Substitutions in a minibinder against a Kp4 domain protein

The target was a killer toxin Kp4 domain-containing protein from sordariomyceta fungi, or possibly one domain of it. Its binding site comprised a hydrophobic N-terminal strand, a short helix bearing a phenylalanine, and neighbouring glycine-rich loops.

Target sequence: MHSNTAITILIALAGIGSVSAKGINCEGAAGCSFAGTGIAKKLQGYINSASDSTWFNNGQQIACANGICAFFQGTGGGWGSDAKRLAADIVGHGCGVCGSAPFYYPNPNDISTYGEMTFNAVGKDCGVCLCSDPNCSDP

Starting binder, 93 residues: DEVEKEILEIEINQNGKKYHYKREFHPHKHDYGPEEKEFEIEADDEFKEKFEKFKKEYREKKENLEKDEEILEFDFKKGNLEVKIKVIIIRKR

Here is the predicted structure of the unmutated complex.
């Protein structure tokens, strides 16, 4: 008896896109290749459920799905409204799983000064949820 | 963070259709555009179980790096399906 279950390995190739918005990339760790499809949009959905006035510390996991989490990196932290804006920028750029947007994208595109929001592979995630949701738990 | 780079190598042979892929992942690279390819594998429950175990091992190693270089390998051969995956996680000095 055969189970014909399709498993998708998504490979994000570092390409010289003919027209890429400077500052946003879809780069991540090798785990981004294992997470499945539609992860960036799923994270965006969870992030959109957050309050605009929720504060997220730098490095704090904001939302996770299948080992991919959204978090601020190289920042002083940010609000839920910042997270929503930047998630839309990452998804709008065309990233399917992982990617990063400078905190003040599109201008200035200065990650070294202001940091970024990133969707990237982590070792331990909060679950498949908005991480601040009280019903979110990582069994 | 603690990772300098990751190296991914994938070999898939399914019903005579072959694919080889190797890529380095570096933190904080800029000006890369997206290019994505999807490969569908007709997998049975045995493949799924082993692949989920491999993904769990990757996450565990990424959470707790013990060596400067961590190597994870996945090797599956059954019928007309052969999948090999190698991940190398290289820690910052």
């Amino acid at each position: 008896m055969h189970s014909n279950t399709a498993i998708t390995i998504l490979i994000a190739l570092a390409g010289i896109g003919s027209v890429s918005a400077k500052g946003i990339n879809c780069e991540g760790a090798a785990g981004c290749s294992f997470a499945g499809t539609g992860i960036a949009k799923k994270l965006q959905g969870y992030i959109n459920s957050a309050s605009d006035s929720t504060w997220f510390n730098n490095g704090q996991q904001i939302a996770c799905a299948n080992g991919i989490c959204a978090f601020f990196q190289g920042t002083g932290g940010g609000w839920g409204s910042d997270a929503k804006r930047l998630a839309a920028d990452i998804v709008g750029h065309g990233c399917g799983v992982c990617g990063s947007a400078p905190f003040y994208y599109p201008n200035p595109n200065d990650i070294s000064t202001y940091g970024e929001m990133t969707f990237n592979a982590v070792g331990k995630d909060c679950g498949v949820c908005l991480c601040s949701d009280p019903n979110c738990s990582d069994p | 963070d603690e990772v300098e780079k990751e190296i991914l190598e994938i070999e898939i042979n399914q019903n005579g259709k072959k694919y080889h892929y190797k890529r380095e992942f570096h933190p904080h690279k800029h000006d890369y555009g997206p290019e994505e390819k999807e490969f569908e594998i007709e997998a049975d429950d045995e493949f799924k179980e082993k692949f989920e175990k491999f993904k769990k091992e990757y996450r565990e190693k990424k959470e707790n790096l013990e060596k400067d270089e961590e190597i994870l390998e996945f090797d599956f051969k059954k019928g007309n399906l052969e999948v090999k995956i190698k991940v190398i996680i290289i820690r910052k000095r």

All structures and outcomes were computed predictions, with nothing measured in a laboratory. Each variant was made from, and compared with, the best design so far, called the template. Below, residues belong to the binder unless labelled as the target's.

1. Once H28→Y was introduced, predicted binding became neither tighter nor weaker. This loop histidine had only grazed target Q73, and tyrosine found no lasting partner, suggesting a peripheral position. The starting design remained the template.

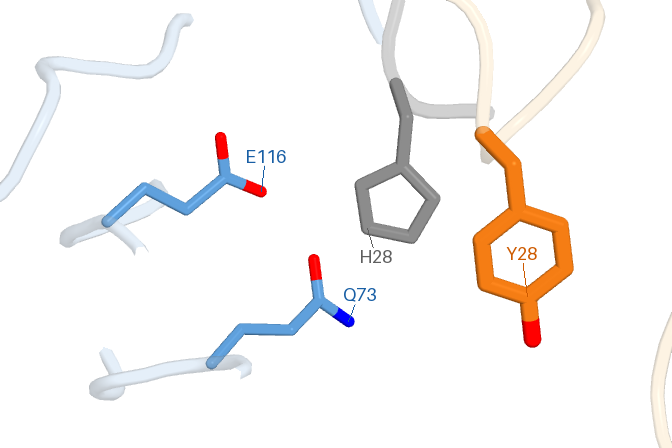
H28→Y near target Q73 and E116, with the old side chain gray, the new one orange and target residues blue. Dashes in these pictures mark polar contacts in a single prediction; the discussion ignores those that don't recur across predictions.

2. In the presence of E6→D, modelled binding appeared greatly diminished. E6, on the first strand, had rested against target A29 and A30 and hydrogen-bonded to the latter's backbone. Aspartate keeps the charge but is one methylene shorter, so reach may have mattered, although the variant could not be placed reliably on the target.

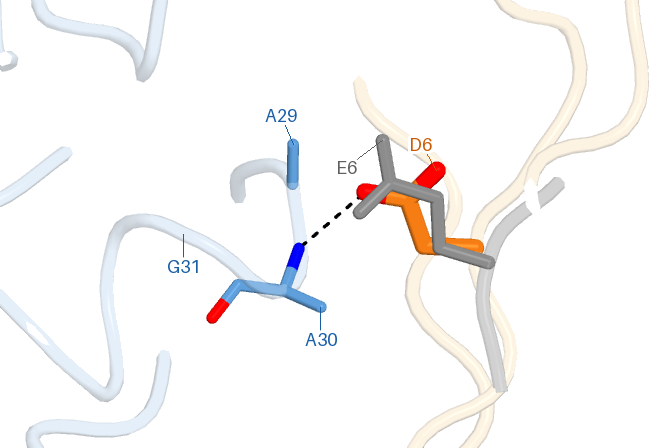
E6→D beside target A29, A30 and G31.

3. For K37→E, the computed verdict was neutral. Both residues paired the third strand with target I11 through a main-chain hydrogen bond. Such a bond needs no particular side chain, which probably explains why charge reversal was tolerated.

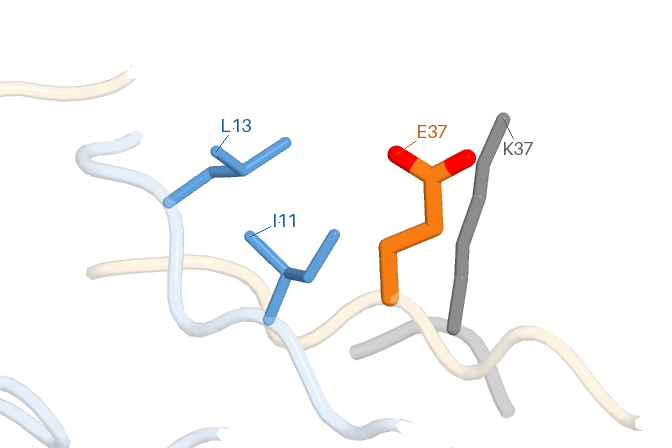
K37→E beside target I11 and L13.

4. With R59→Q in place, predicted affinity stayed about the same. Glutamine preserved this helix position's contact with target G123 and added a hydrogen bond to target D125. Packing lost at F25 and V87 may have offset that bond, and the template was unchanged.

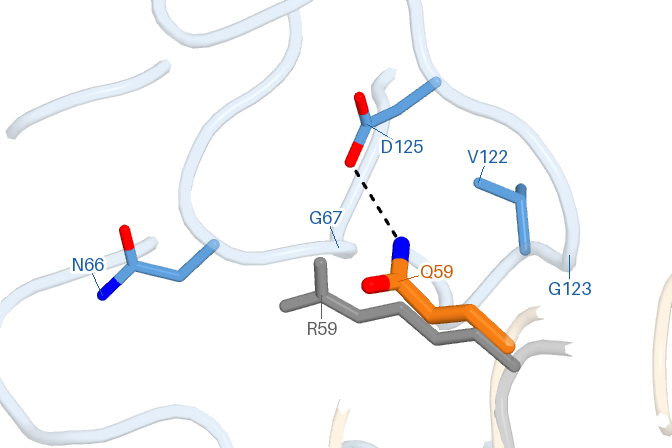
R59→Q near target N66, G123 and D125.

5. In the presence of A43→T, modelled binding appeared enhanced. The loop alanine had touched target I7 and paired with the backbone of target T5. Threonine paired with target S3 instead, and its hydroxyl allowed additional hydrogen bonds to target S3 and T5. The binder shifted, moving Y21 from target I11 and L13 to target I9 and L10. The added bonds plausibly favored this new alignment, and the variant became the template.

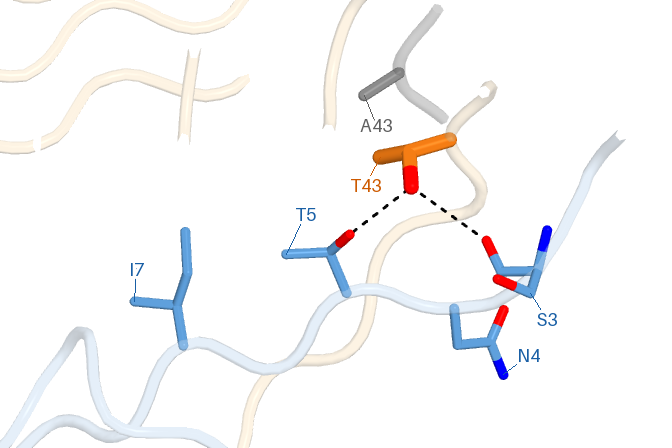
A43→T beside target S3, T5 and I7.

6. The computed verdict on P34→L was a gain. This loop position kept its contact with target L10 and exchanged target E27 for A12. Leucine's flexible hydrocarbon side chain may have suited these nonpolar neighbours better, while Y32 also gained contact with target N25. The substitution was carried forward.

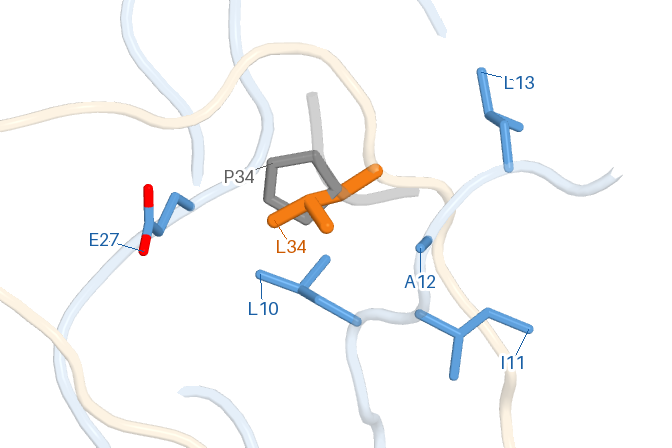
P34→L near target L10, A12 and E27.

7. Once Y58→L was introduced, the design became a much weaker binder in the prediction. The helix tyrosine had lain against target A30 and G31, hydrogen-bonding to the glycine's backbone. Leucine lacks both ring and hydroxyl. No dependable arrangement of the complex emerged, and either loss could have been responsible.

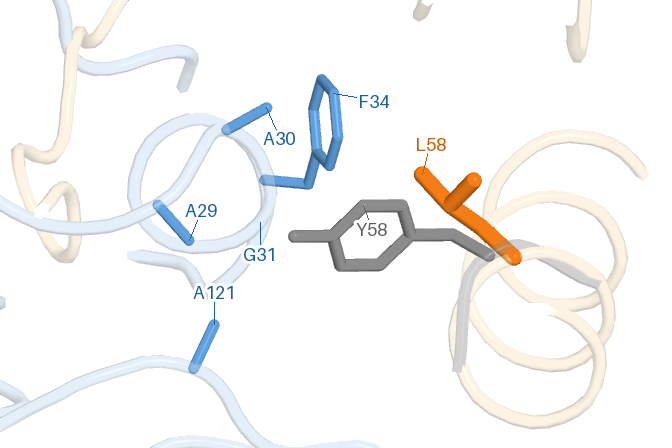
Y58→L overlaid on the template's pose, near target A30, G31 and F34.

8. With the reversion T43→A, modelled binding appeared sharply diminished. Threonine's hydrogen bonds disappeared and the binder shifted again, returning A43 to target T5 and I7, and Y21 to target I11. This supported the inference that threonine set a more favorable alignment along the target strand.

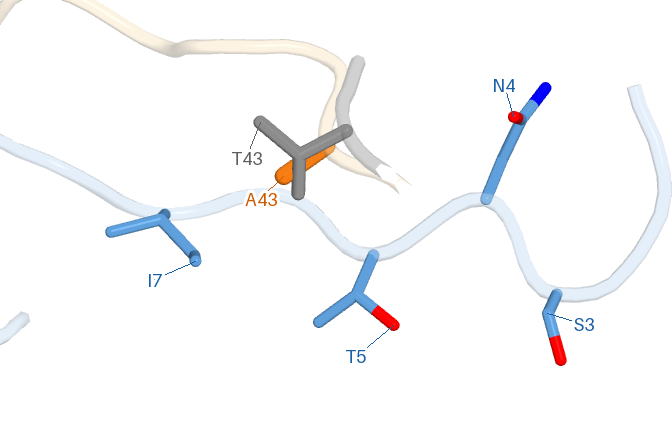
T43→A beside target S3, T5 and I7.

9. For F51→I, the predicted verdict was a large loss. The helix phenylalanine had contacted both target T5 and F34, whereas the variant had no trustworthy placement. Isoleucine is also hydrophobic, so the ring's size or flat shape probably mattered.

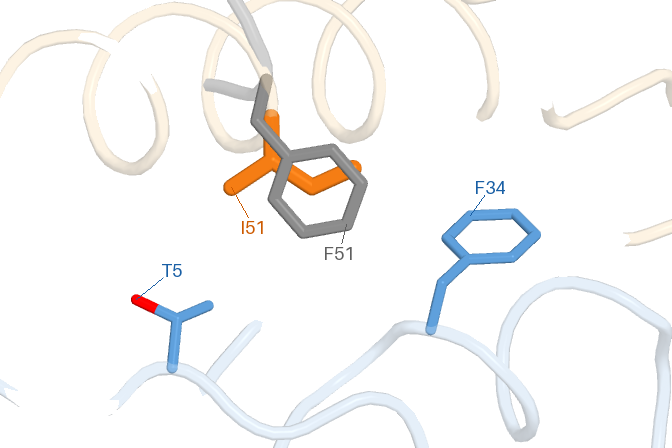
F51→I near target T5 and F34.

10. Once E6→L was introduced, predicted binding became far weaker. Leucine's side chain cannot reproduce glutamate's hydrogen bond to the backbone of target A30. That was a plausible cause, but the modelled complex was too uncertain to confirm it.

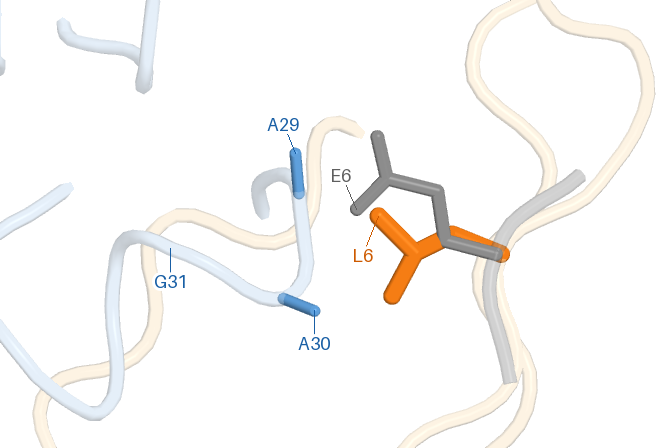
E6→L overlaid on the template's pose, beside target A29, A30 and G31.

11. In the presence of E6→D, now alongside T43 and L34, computed binding again appeared greatly diminished. This time aspartate retained both the hydrogen bond and the packing with target A30, so the contacts did not explain the loss. Glutamate's extra length may have allowed better geometry.

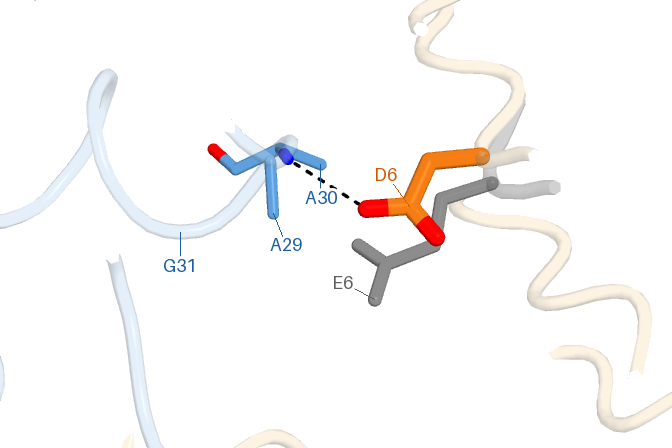
E6→D near target A29, A30 and G31.

12. The computed verdict on K62→F was a large loss. Lysine had extended from the helix along target A121, V122 and G123, whereas phenylalanine met target A29 instead, and Y58 lost contact with target A30. The rigid ring apparently gave up the target loop and disturbed neighbouring packing.

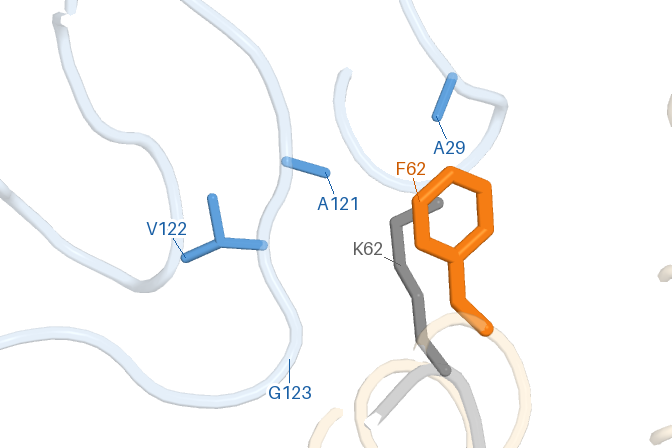
K62→F among target A29, A121, V122 and G123.

13. After F54→M, the design was predicted to bind about as tightly as before. Methionine maintained this helix position's contact with target F34, suggesting that a flexible hydrophobic chain could stand in for the ring here. It was not retained.

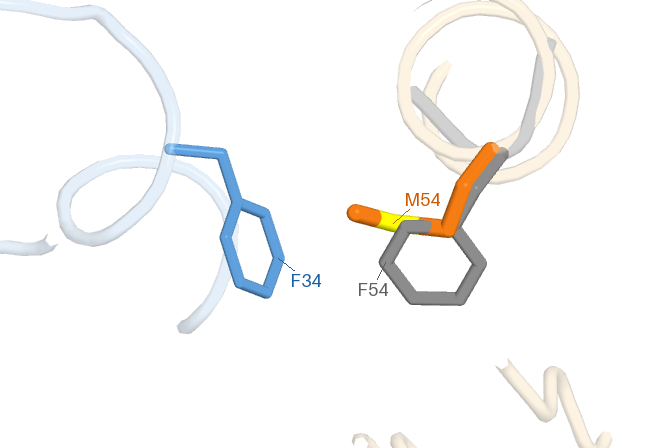
F54→M beside target F34.

14. In the presence of K48→E, modelled binding appeared enhanced. The helix lysine had touched and hydrogen-bonded to target S3, while glutamate merely brushed target N4, so local contacts did not account for the gain. Adjustments elsewhere may have contributed: L8 moved from target F34 to A30, R23 bonded to the backbone of target G28, and Y58 reached target F34. This variant became the template.

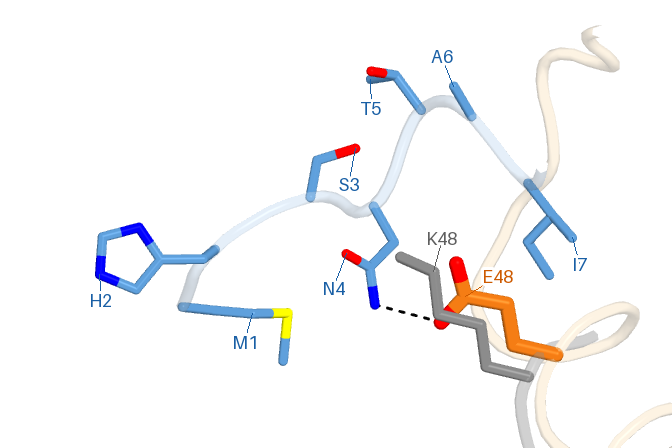
K48→E beside the target's N-terminal residues, including S3 and N4.

15. For D31→P, the predicted verdict was a loss. A hydrogen bond from this loop's backbone to target E27 gave way to simple packing, and H30 lost contact with target N25. Proline lacks an amide hydrogen and restricts the backbone, either of which could have cost the bond.

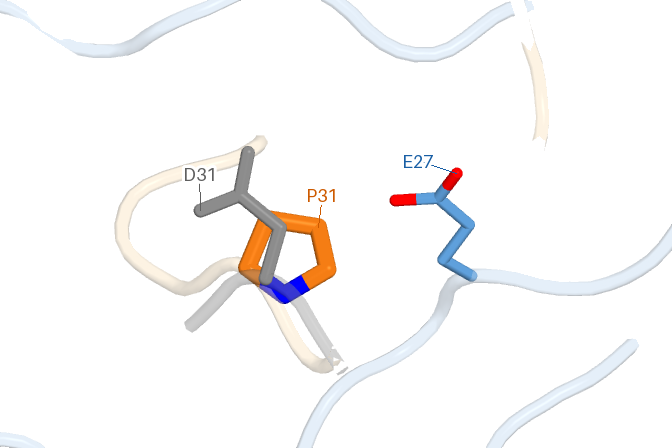
D31→P beside target E27.

16. Once E36→S was introduced, predicted binding became weaker. On the third strand, glutamate had lain against target L10, C26 and C95. Serine kept the hydrogen bond to target G96 and added a main-chain bond to target G94, but lost that packing. The longer side chain's contact surface seemed to matter more than an extra bond.

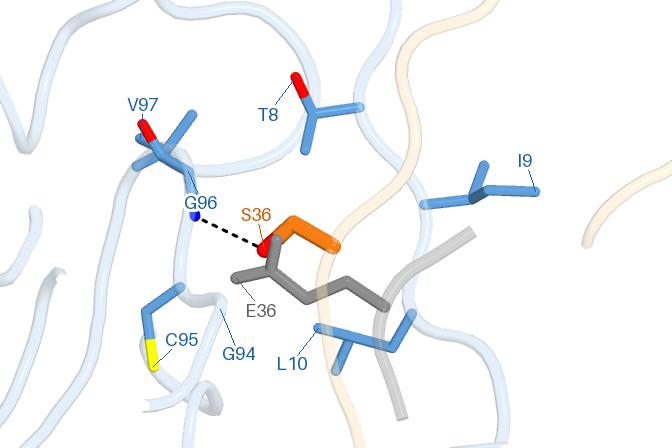
E36→S near target L10, G94, C95 and G96.

17. In the presence of L8→M, modelled binding appeared diminished. The first-strand leucine had touched target A30, and methionine additionally reached target S33 and F34. However, V87 lost target F34, and R23 and F25 lost target G28, suggesting that the longer chain gained contacts at its neighbours' expense. The template was kept.

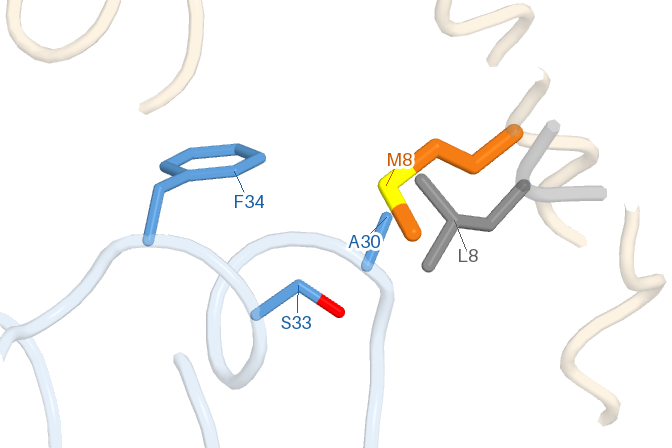
L8→M beside target A30, S33 and F34.

The best design carried P34→L + A43→T + K48→E. It was predicted to bind far better than the starting design, with a confidently modelled interface.

Final sequence: DEVEKEILEIEINQNGKKYHYKREFHPHKHDYGLEEKEFEIETDDEFEEKFEKFKKEYREKKENLEKDEEILEFDFKKGNLEVKIKVIIIRKR

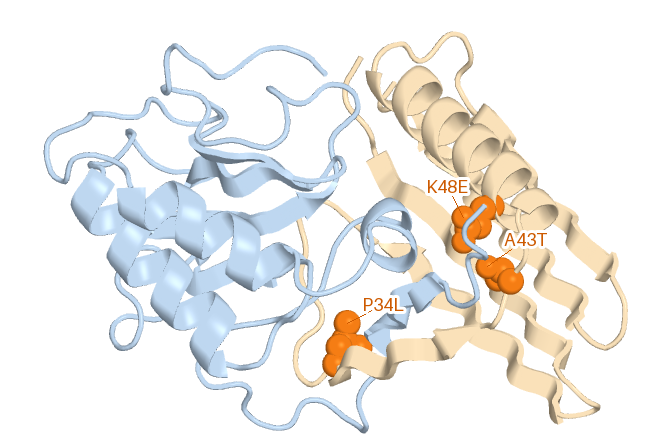
The whole final complex, with the target pale blue, the binder pale orange and side chains that differ from the start as orange spheres.

The predictions favored a binder that surrounded target A30, G31 and F34 with packing and hydrogen bonds to the backbone. This called for glutamate at binder position 6, tyrosine at 58 and phenylalanine at 51, with leucine preferred to methionine at 8 and either phenylalanine or methionine at 54. Against the target loops, they favored the long side chains of E36 and K62, and a backbone free to hydrogen-bond at 31. Threonine at 43, leucine at 34 and glutamate at 48 were also preferred, perhaps for positioning the binder, since none was a steady contact in the final complex. Positions 28, 37 and 59 tolerated the one alternative tried at each. The changes to avoid, by these predictions, were shortening E6 or E36, making position 6 nonpolar, replacing the ring at 51 or 58 with a branched aliphatic chain, and placing proline at 31 or phenylalanine at 62.